The target was a PIN domain-containing protein from Pseudomonadota.

Target sequence: MRIVLDTNAVLDLLHWHNAELDPVARALAGGRARLLCDAACLRELRTVLRYPKFGLDETAGAALYAAYLALIEELPLPEQPDPTLPRCRDREDQKFFDLAVRGHADLLVSRDRAVLRLGRHRLCPPTLKVVAPPALPALLD

Starting nanobody (VHH), numbered sequentially: QLQLVESGGGLVQAGGSMRLSCAASRNIADYNMGWHRQAPGKQRELVAKIQGSSTHYADSVKGRFTISRDNTKNTVYLQMNSLKVEDTAVYYCAALDYGSLELYWGQGTQVTVSS

Co-folded model of the target and the binder:
Amino acid sequence: MRIVLDTNAVLDLLHWHNAELDPVARALAGGRARLLCDAACLRELRTVLRYPKFGLDETAGAALYAAYLALIEELPLPEQPDPTLPRCRDREDQKFFDLAVRGHADLLVSRDRAVLRLGRHRLCPPTLKVVAPPALPALLD
Amino acid sequence: QLQLVESGGGLVQAGGSMRLSCAASRNIADYNMGWHRQAPGKQRELVAKIQGSSTHYADSVKGRFTISRDNTKNTVYLQMNSLKVEDTAVYYCAALDYGSLELYWGQGTQVTVSS
């Protein structure tokens, strides 16, 4: 199972330890899943980890980032955006959908309504499910 | 508790080769294993990682370094070829614990590449 997490889902997994992401952690530990990421999504995570609202000092933020790097398969960025893909109303989240399509992901995990809407778009690959965390037990367990 | 012990570091001339070993205190088959390095005054960086048969390398070492493991010996290796002065660093073995989603670190082994 090939999975893309948006930035908030990464924080739910590694910072908040939100139990709704436990199916992802179990699938990773069981070798049943892998996480996909790219440099653009990694840059967003680095930026967000510095936000005061997460209460992470530099050491804790670096440790979280290193753990995420250990978990992911990093894909190269494309030279150009794919113009055939549906547009996300939240332009900052387009990169997660583009990564999921380019990486042949089975799942894109997000709570963002604009991202979730892309999963229902006619041009969304039929093999890609865009889901919120509550749907994960049925898909991964 | 998982313990990691690196060995095989030392002094080597540029263009030379060296193999690092990381002995684990228990079975590593289900761990995501990796090598990181830290040069003086620099941040620690990922060099290579292995999960199952899947490997990943930093761009600066691709084609020169090879990560491998022997699960029967609970050991991870880093074969380093065509070494450069900029490869000089302390090299750390790391294991990702899926229970805590945290890295466990070895104590490190010094690699010094002289011109």
């Amino acid at each position: 199972m090939r999975i893309v997490l948006d930035t908030n889902a990464v924080l739910d997994l590694l910072h908040w330890h939100n139990a709704e992401l436990d199916p992802v952690a179990r699938a990773l530990a069981g070798g049943r899943a892998r996480l996909l990421c790219d440099a653009a999504c990694l840059r967003e995570l680095r930026t967000v980890l510095r936000y005061p609202k997460f209460g992470l000092d530099e050491t804790a933020g670096a440790a979280l980032y290193a753990a995420y790097l250990a978990l992911i398969e990093e894909l190269p960025l494309p030279e150009q955006p794919d113009p055939t893909l549906p547009r996300c109303r939240d332009r900052e989240d387009q990169k997660f959908f583009d990564l999921a399509v380019r990486g042949h992901a089975d799942l894109l995990v997000s709570r963002d309504r604009a991202v979730l809407r892309l999963g229902r778009h006619r041009l969304c690959p039929p093999t890609l499910k865009v889901v919120a965390p509550p749907a994960l037990p049925a898909l991964l367990d | 508790q998982l313990q990691l012990v690196e060995s095989g570091g030392g002094l080597v001339q540029a263009g030379g080769s060296m193999r690092l070993s990381c002995a684990a205190s228990r079975n590593i088959a289900d761990y995501n294993m990796g090598w990181h390095r830290q040069a003086p005054g620099k941040q620690r960086e990922l060099v290579a990682k292995i999960q199952g048969s899947s490997t990943h390398y930093a761009d600066s070492v691709k084609g020169r370094f090879t990560i491998s493991r022997d699960n029967t010996k609970n050991t991870v290796y880093l074969q380093m070829n065509s070494l450069k002065v900029e490869d000089t660093a302390v090299y750390y073995c790391a294991a990702l614990d899926y229970g805590s989603l945290e890295l466990y670190w070895g104590q490190g082994t010094q690699v010094t590449v002289s011109s």

All structures and outcomes here were computed, and none was checked by experiment.

## Round 1: N32S and L96T

With N32S and L96T, the nanobody ranked far lower than the starting design. Binder N32 in CDR1 had hydrogen-bonded to the backbone of target A70, while L96 in CDR3 lay against target A70 and L71. The variant could not be placed reliably on the target. A shorter reach at 32 or less hydrophobic bulk at 96 could have been responsible.

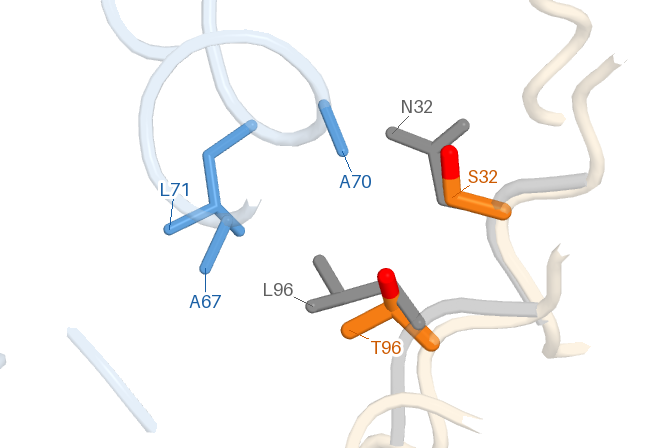
L96T and N32S are overlaid on the earlier pose, with old side chains gray, new ones orange, and target A67, A70 and L71 blue. Each close-up shows one of several predicted models, with close polar atoms joined by dashes; only those that persist from model to model count as bonds in the text.

## Round 2: N32V, H56Q and L103E

N32V, H56Q and L103E together were predicted to be severely damaging. In the starting design, binder L103 had covered target A66 and A67, whereas H56 only grazed target E74. No dependable binding mode emerged for the variant. Putting a charged glutamate against an alanine-rich helix was a plausible cause, though the other edits could have contributed.

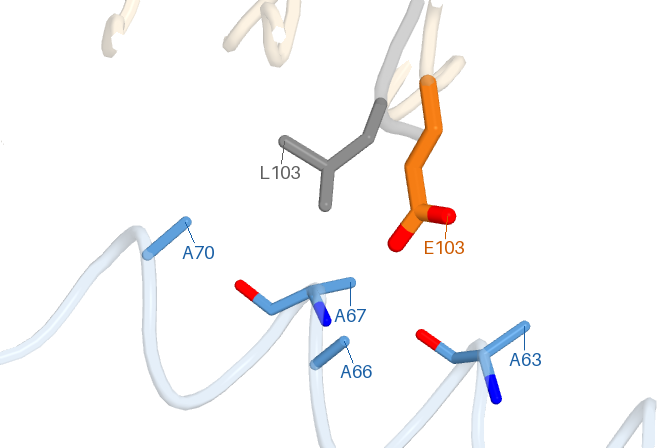
L103E is shown beside target A63, A66, A67 and A70.

## Round 3: N32V and Q51R

Pairing N32V with Q51R sent computed binding up sharply, making this the best design so far. Binder position 32 traded its hydrogen bond to the target A70 backbone for nonpolar contact with the same residue. In CDR2, Q51 had brushed target L28, and the longer arginine brushed both L28 and G31.

Valine probably suited the small hydrophobic alanine, but neither edit was tested alone. Its presence here did suggest that H56Q or L103E had been the trouble in round 2, unless valine depended on R51.

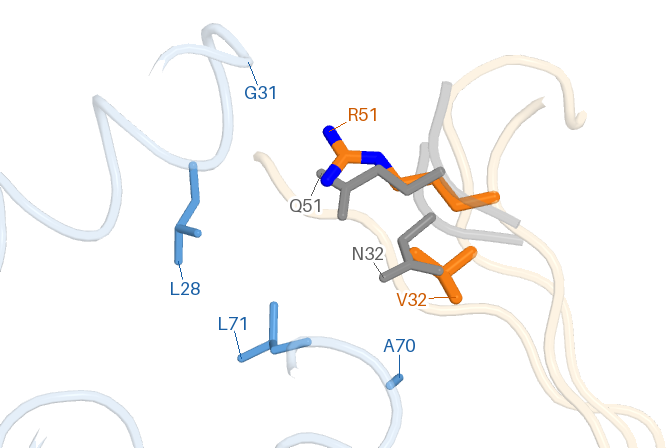
N32V and Q51R appear with target L28, G31, A70 and L71.

## Round 4: M33V and Y98L

The variant adding M33V and Y98L outperformed the best design so far by a wide margin in silico, and both edits were kept. Binder position 33 had no persistent target contact before or after. Y98 in CDR3 had rested against target A29 and L71, while leucine only skimmed target A25, L28, A29 and L71.

These lighter contacts did not explain the gain. In the resulting model, binder R51 hydrogen-bonded to the backbone of target L28, so the nanobody may have settled slightly differently.

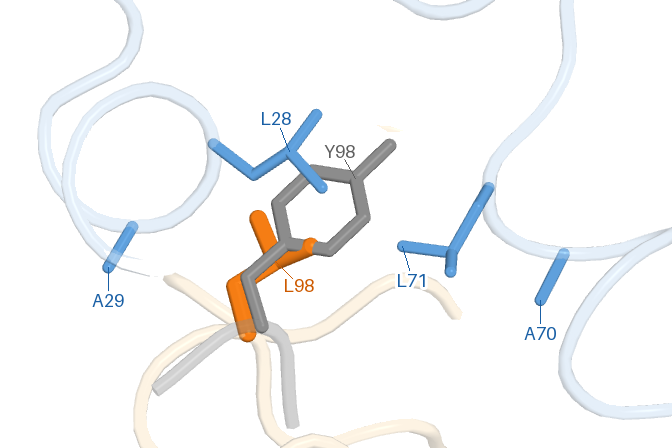
Y98L is drawn among target L28, A29, A70 and L71.

## Round 5: V32I and R51F

Computed binding went down steeply with V32I and R51F. Binder V32 had sat against target A70, and R51 had bonded to the target L28 backbone, but the variant had no trustworthy placement. A phenylalanine side chain cannot donate that hydrogen bond, and isoleucine may also have been too bulky at 32.

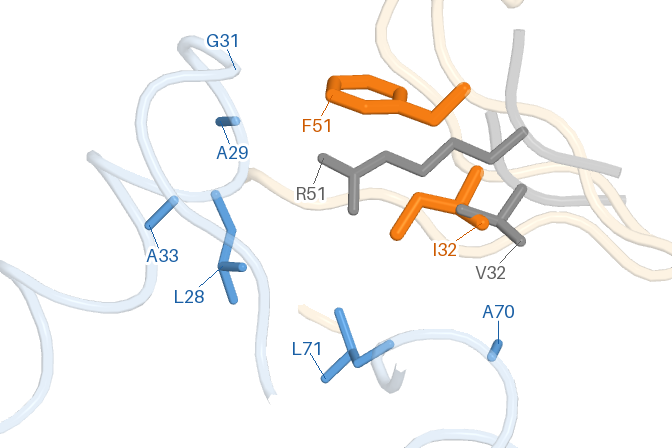
R51F and V32I are shown with nearby target residues, including L28, G31, A70 and L71.

## Round 6: V32Q and R51Q

V32Q with the reversion R51Q ranked far lower than the best design so far. The edits replaced the valine touching target A70 and the arginine bonded to target L28, and the modelled complex became uncertain. Glutamine was perhaps too long and polar at binder position 32, and too short to stand in for arginine at 51.

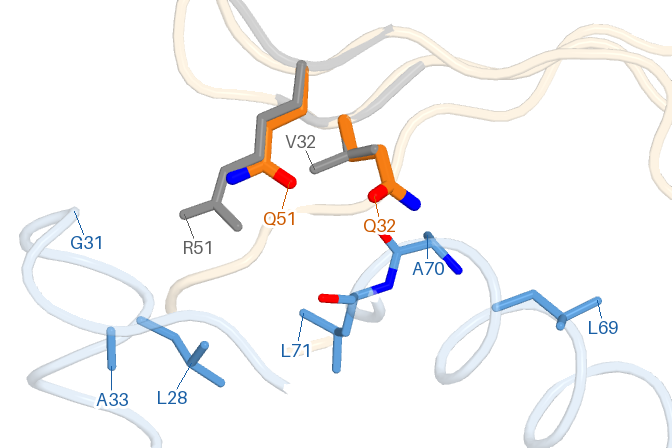
R51Q and V32Q are superimposed on the earlier pose, near target L28, G31, A70 and L71.

## Round 7: D30G, Y31F and S53T

The combination of D30G, Y31F and S53T was predicted to be advantageous, and it became the best design so far. None of these binder positions, in CDR1 and CDR2, held a lasting contact with the target before or after. An indirect effect on loop shape was possible, since they lay close in sequence to V32 and R51, but the contacts offered no explanation.

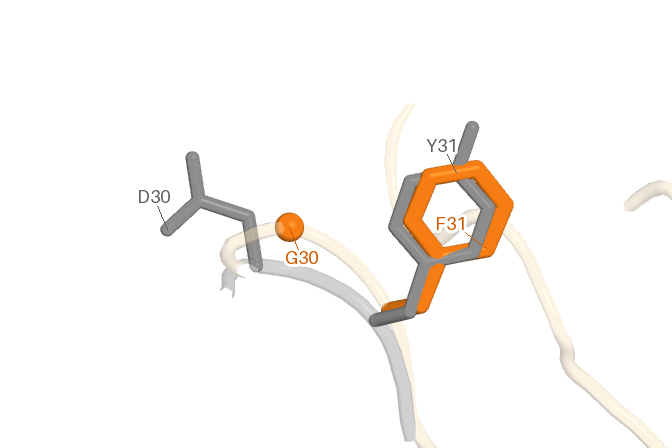
D30G and Y31F are shown, with no target residue near enough to draw.

## Round 8: G99E, S100T and E102K

G99E, S100T and E102K left computed binding about level and were not carried forward. Binder position 99 grazed target A29 as either glycine or glutamate, while 100 and 102 stayed off the interface. This part of CDR3 probably accepted charges because they could remain in water.

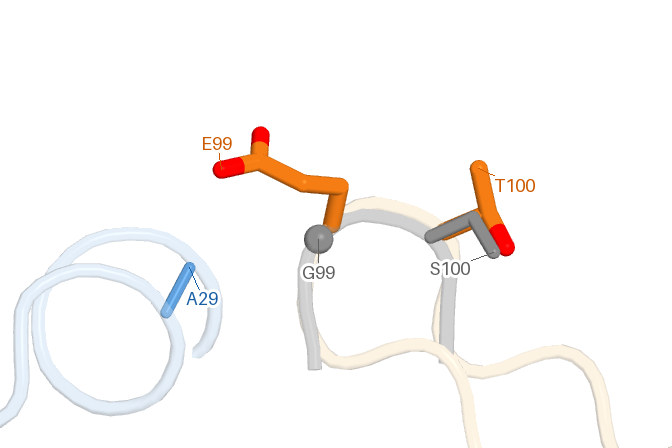
G99E and S100T appear next to target A29.

## Round 9: K49R, R51N and L101D

With K49R, R51N and L101D, the design underperformed heavily in silico. Binder K49 had hydrogen-bonded to the backbone of target L69, A70 and I72, and R51 to that of L28. Binder L101 had nestled against target L13, L14 and L71.

The variant found no convincing position, and each edit was suspect. Arginine's broad tip may not have fitted where lysine's compact ammonium group did, asparagine had less reach than arginine, and aspartate brought charge to a leucine patch.

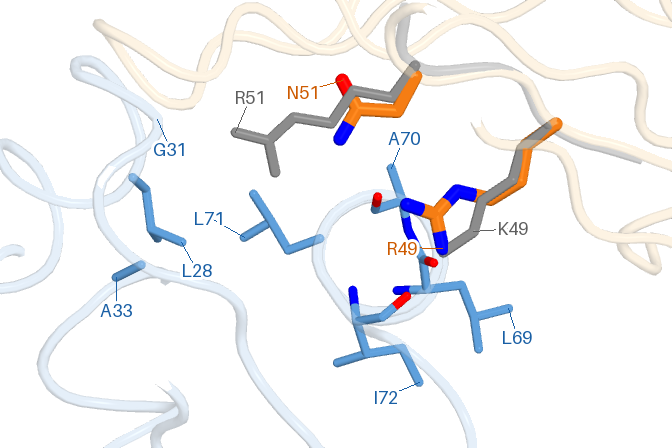
K49R and R51N are laid onto the earlier pose, with target residues including L28, L69, A70 and I72.

## Round 10: V32S and R51F

V32S plus R51F was predicted to be strongly damaging. Binder S32 still touched target A70 and added a hydrogen bond to its backbone, but F51 lost the bond to target L28 and made no stable contact in its place. Elsewhere, binder K49 lost its bond to the target A70 backbone, and H56 came against target E74. The new contacts apparently did not make up for the lost CDR2 hydrogen bonds.

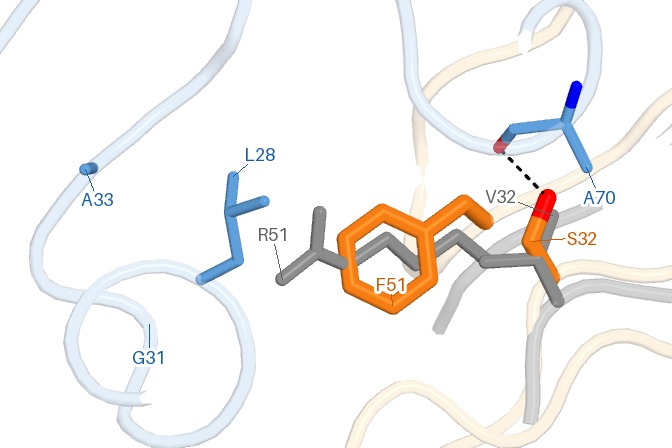
V32S and R51F are drawn with target L28, G31, A33 and A70.

## Round 11: A29D and G99E

The binder edits A29D and G99E were predicted to be tolerated, without a gain, so neither was kept. Binder position 29 remained clear of the interface. E99 lightly touched the target's own A29, as glycine had, and binder L98 settled more firmly against that alanine with no evident benefit.

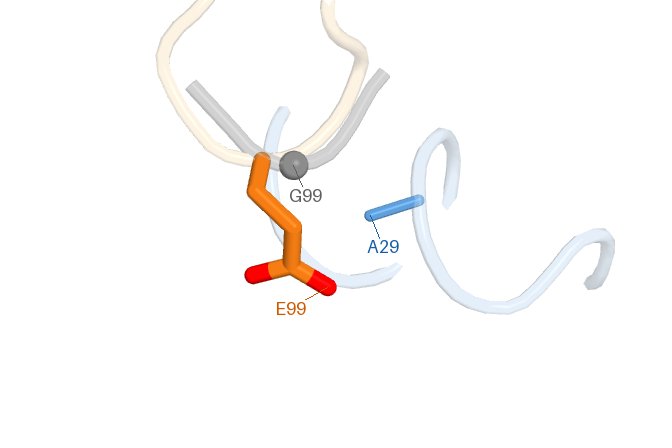
G99E is shown alongside target A29.

## Round 12: I28T and G99E

I28T with G99E ranked about even with the best design so far, which stayed in place. Neither isoleucine nor threonine at binder position 28 engaged the target consistently. E99 again skimmed target A29 while binder L98 drew closer to it, suggesting that extra contact at this edge was worth little.

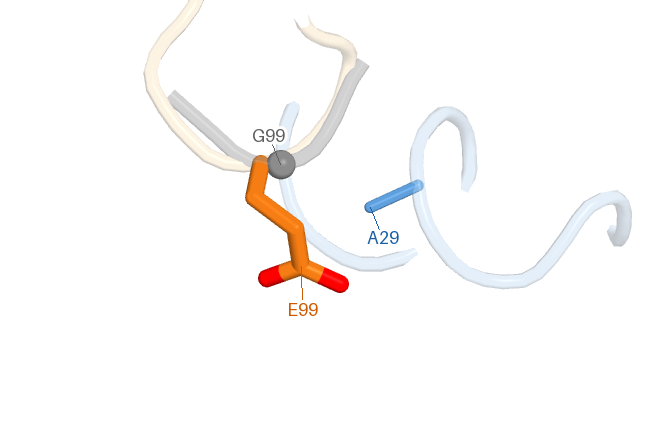
The close-up shows G99E and target A29.

## Round 13: G99V and L101M

G99V and L101M drove computed binding far down. Binder position 99 lost its faint contact with target A29, although L98 gained a firmer one. M101 kept target L14 and L71 and reached A25, but gave up the contact leucine had made with L13.

Branched leucine may have filled this patch better than flexible methionine. Valine could also have strained the loop at 99, although glycine itself seemed dispensable, given the glutamate variants.

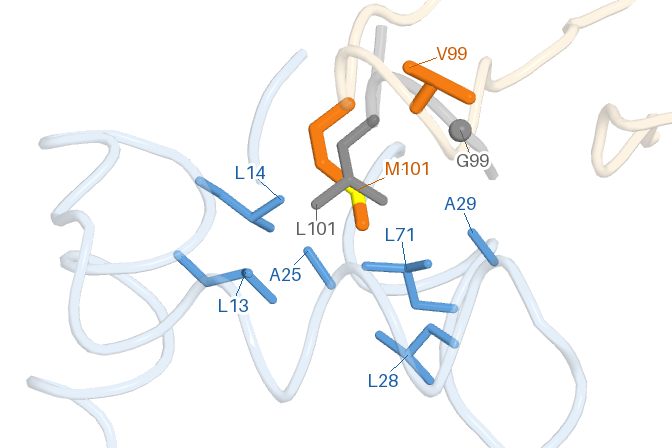
L101M and G99V appear among target L13, L14, A25, L28, A29 and L71.

## Round 14: G99E and E102K

Computed binding hardly moved with G99E and E102K, and the edits were dropped. Binder E99 remained at the fringe of target A29, and position 102 had no regular partner with either charge. Framework residue H36 of the binder lost its contact with target A66, which suggested that this contact was not essential.

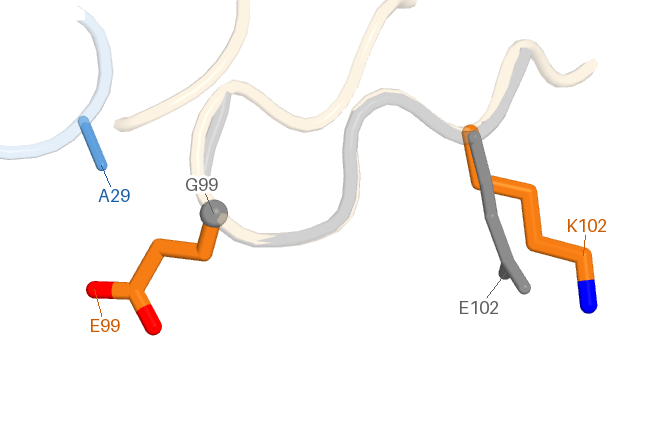
G99E and E102K are pictured with target A29.

## Round 15: A29S and S100T

A variant carrying A29S and S100T roughly matched the best design so far in silico and did not replace it. Neither binder position had a sustained target contact before or after. Binder H36 again parted from target A66 at no apparent cost.

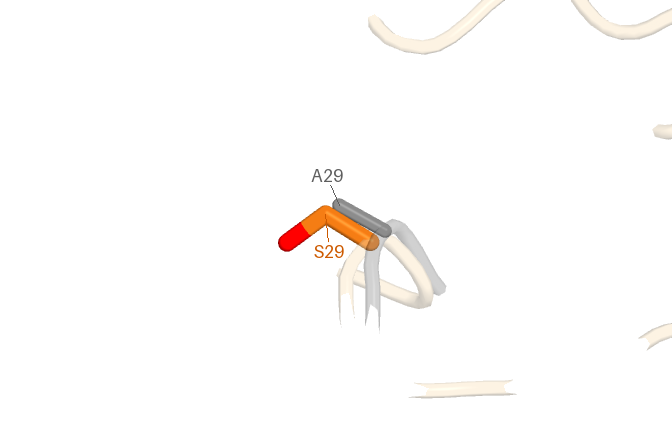
The binder edit A29S is shown, with no target residue in drawing range.

## Round 16: V32I and L96M

V32I together with L96M ranked far lower than the best design so far. Both binder positions kept their partners, with I32 against target A70 and M96 against A67, A70 and L71. The losses came in the binder framework, where H36 left target A66 and L46 left target L69.

Losing the H36 contact had been harmless earlier, so the L46 loss or a poorer overall fit seemed more relevant. The bulkier isoleucine or longer methionine may have nudged the framework away from the helix.

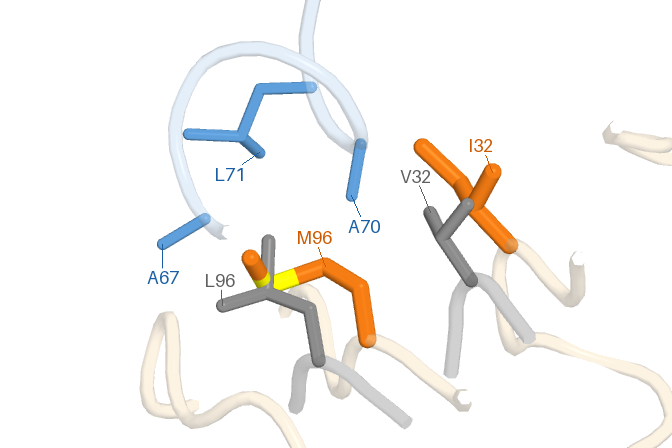
L96M and V32I are drawn beside target A67, A70 and L71.

## Round 17: A29D and E102K

A29D and E102K were predicted to be neutral and were not adopted. Neither binder position made lasting contact with the target in either form, consistent with the earlier tolerance of charge changes at both sites.

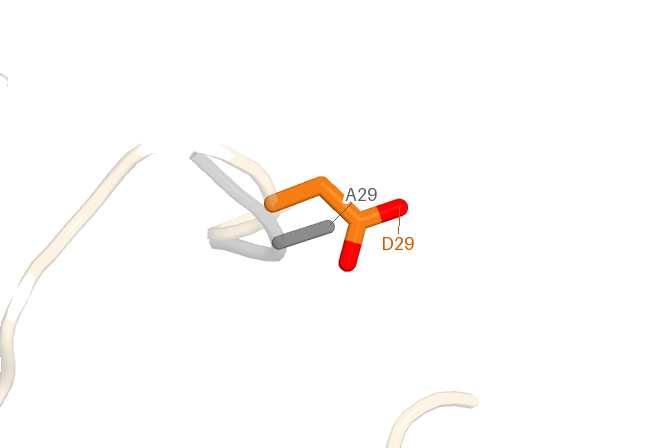
The binder edit A29D appears without target residues, as none was close enough.

## The final design and what the predictions favored

The overall best was the round 7 design, which ranked far higher than the start. It carried D30G, Y31F, N32V, M33V, Q51R, S53T and Y98L.

Final sequence: QLQLVESGGGLVQAGGSMRLSCAASRNIAGFVVGWHRQAPGKQRELVAKIRGTSTHYADSVKGRFTISRDNTKNTVYLQMNSLKVEDTAVYYCAALDLGSLELYWGQGTQVTVSS

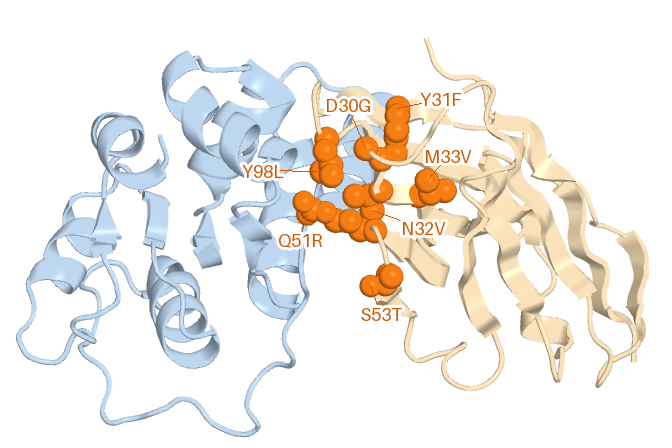
The whole final complex is shown with the target pale blue, the binder pale orange, and side chains that differ from the start as orange spheres.

The predictions favored a closely fitted hydrophobic surface over the target helix spanning A63 to L71. In the confidently modelled final interface, binder V32 met target A70, L96 covered A67, A70 and L71, and L103 covered A63, A66 and A67. Binder L101 bridged target L71 to L13 and L14. The framework joined in, with H36 and W105 on target A66 and L46 on target L69.

They also favored long hydrogen-bond donors directed at the target backbone: lysine at binder position 49 for L69, A70 and I72, and arginine at 51 for L28. Leucine at 98 arrived in a large predicted gain, shared with M33V. Binder positions 28, 29, 100 and 102 accepted the polar or charged residues tried, and 99 accepted glutamate.

Because edits always came in groups, the preferences at single positions remained inferences. On that basis, the predictions favored keeping K49, R51, a compact valine at 32 and leucines at 96, 101 and 103. They argued against acidic residues on the hydrophobic face, against replacing the CDR2 donors, and against treating isoleucine or methionine as safe substitutes in the core of the interface.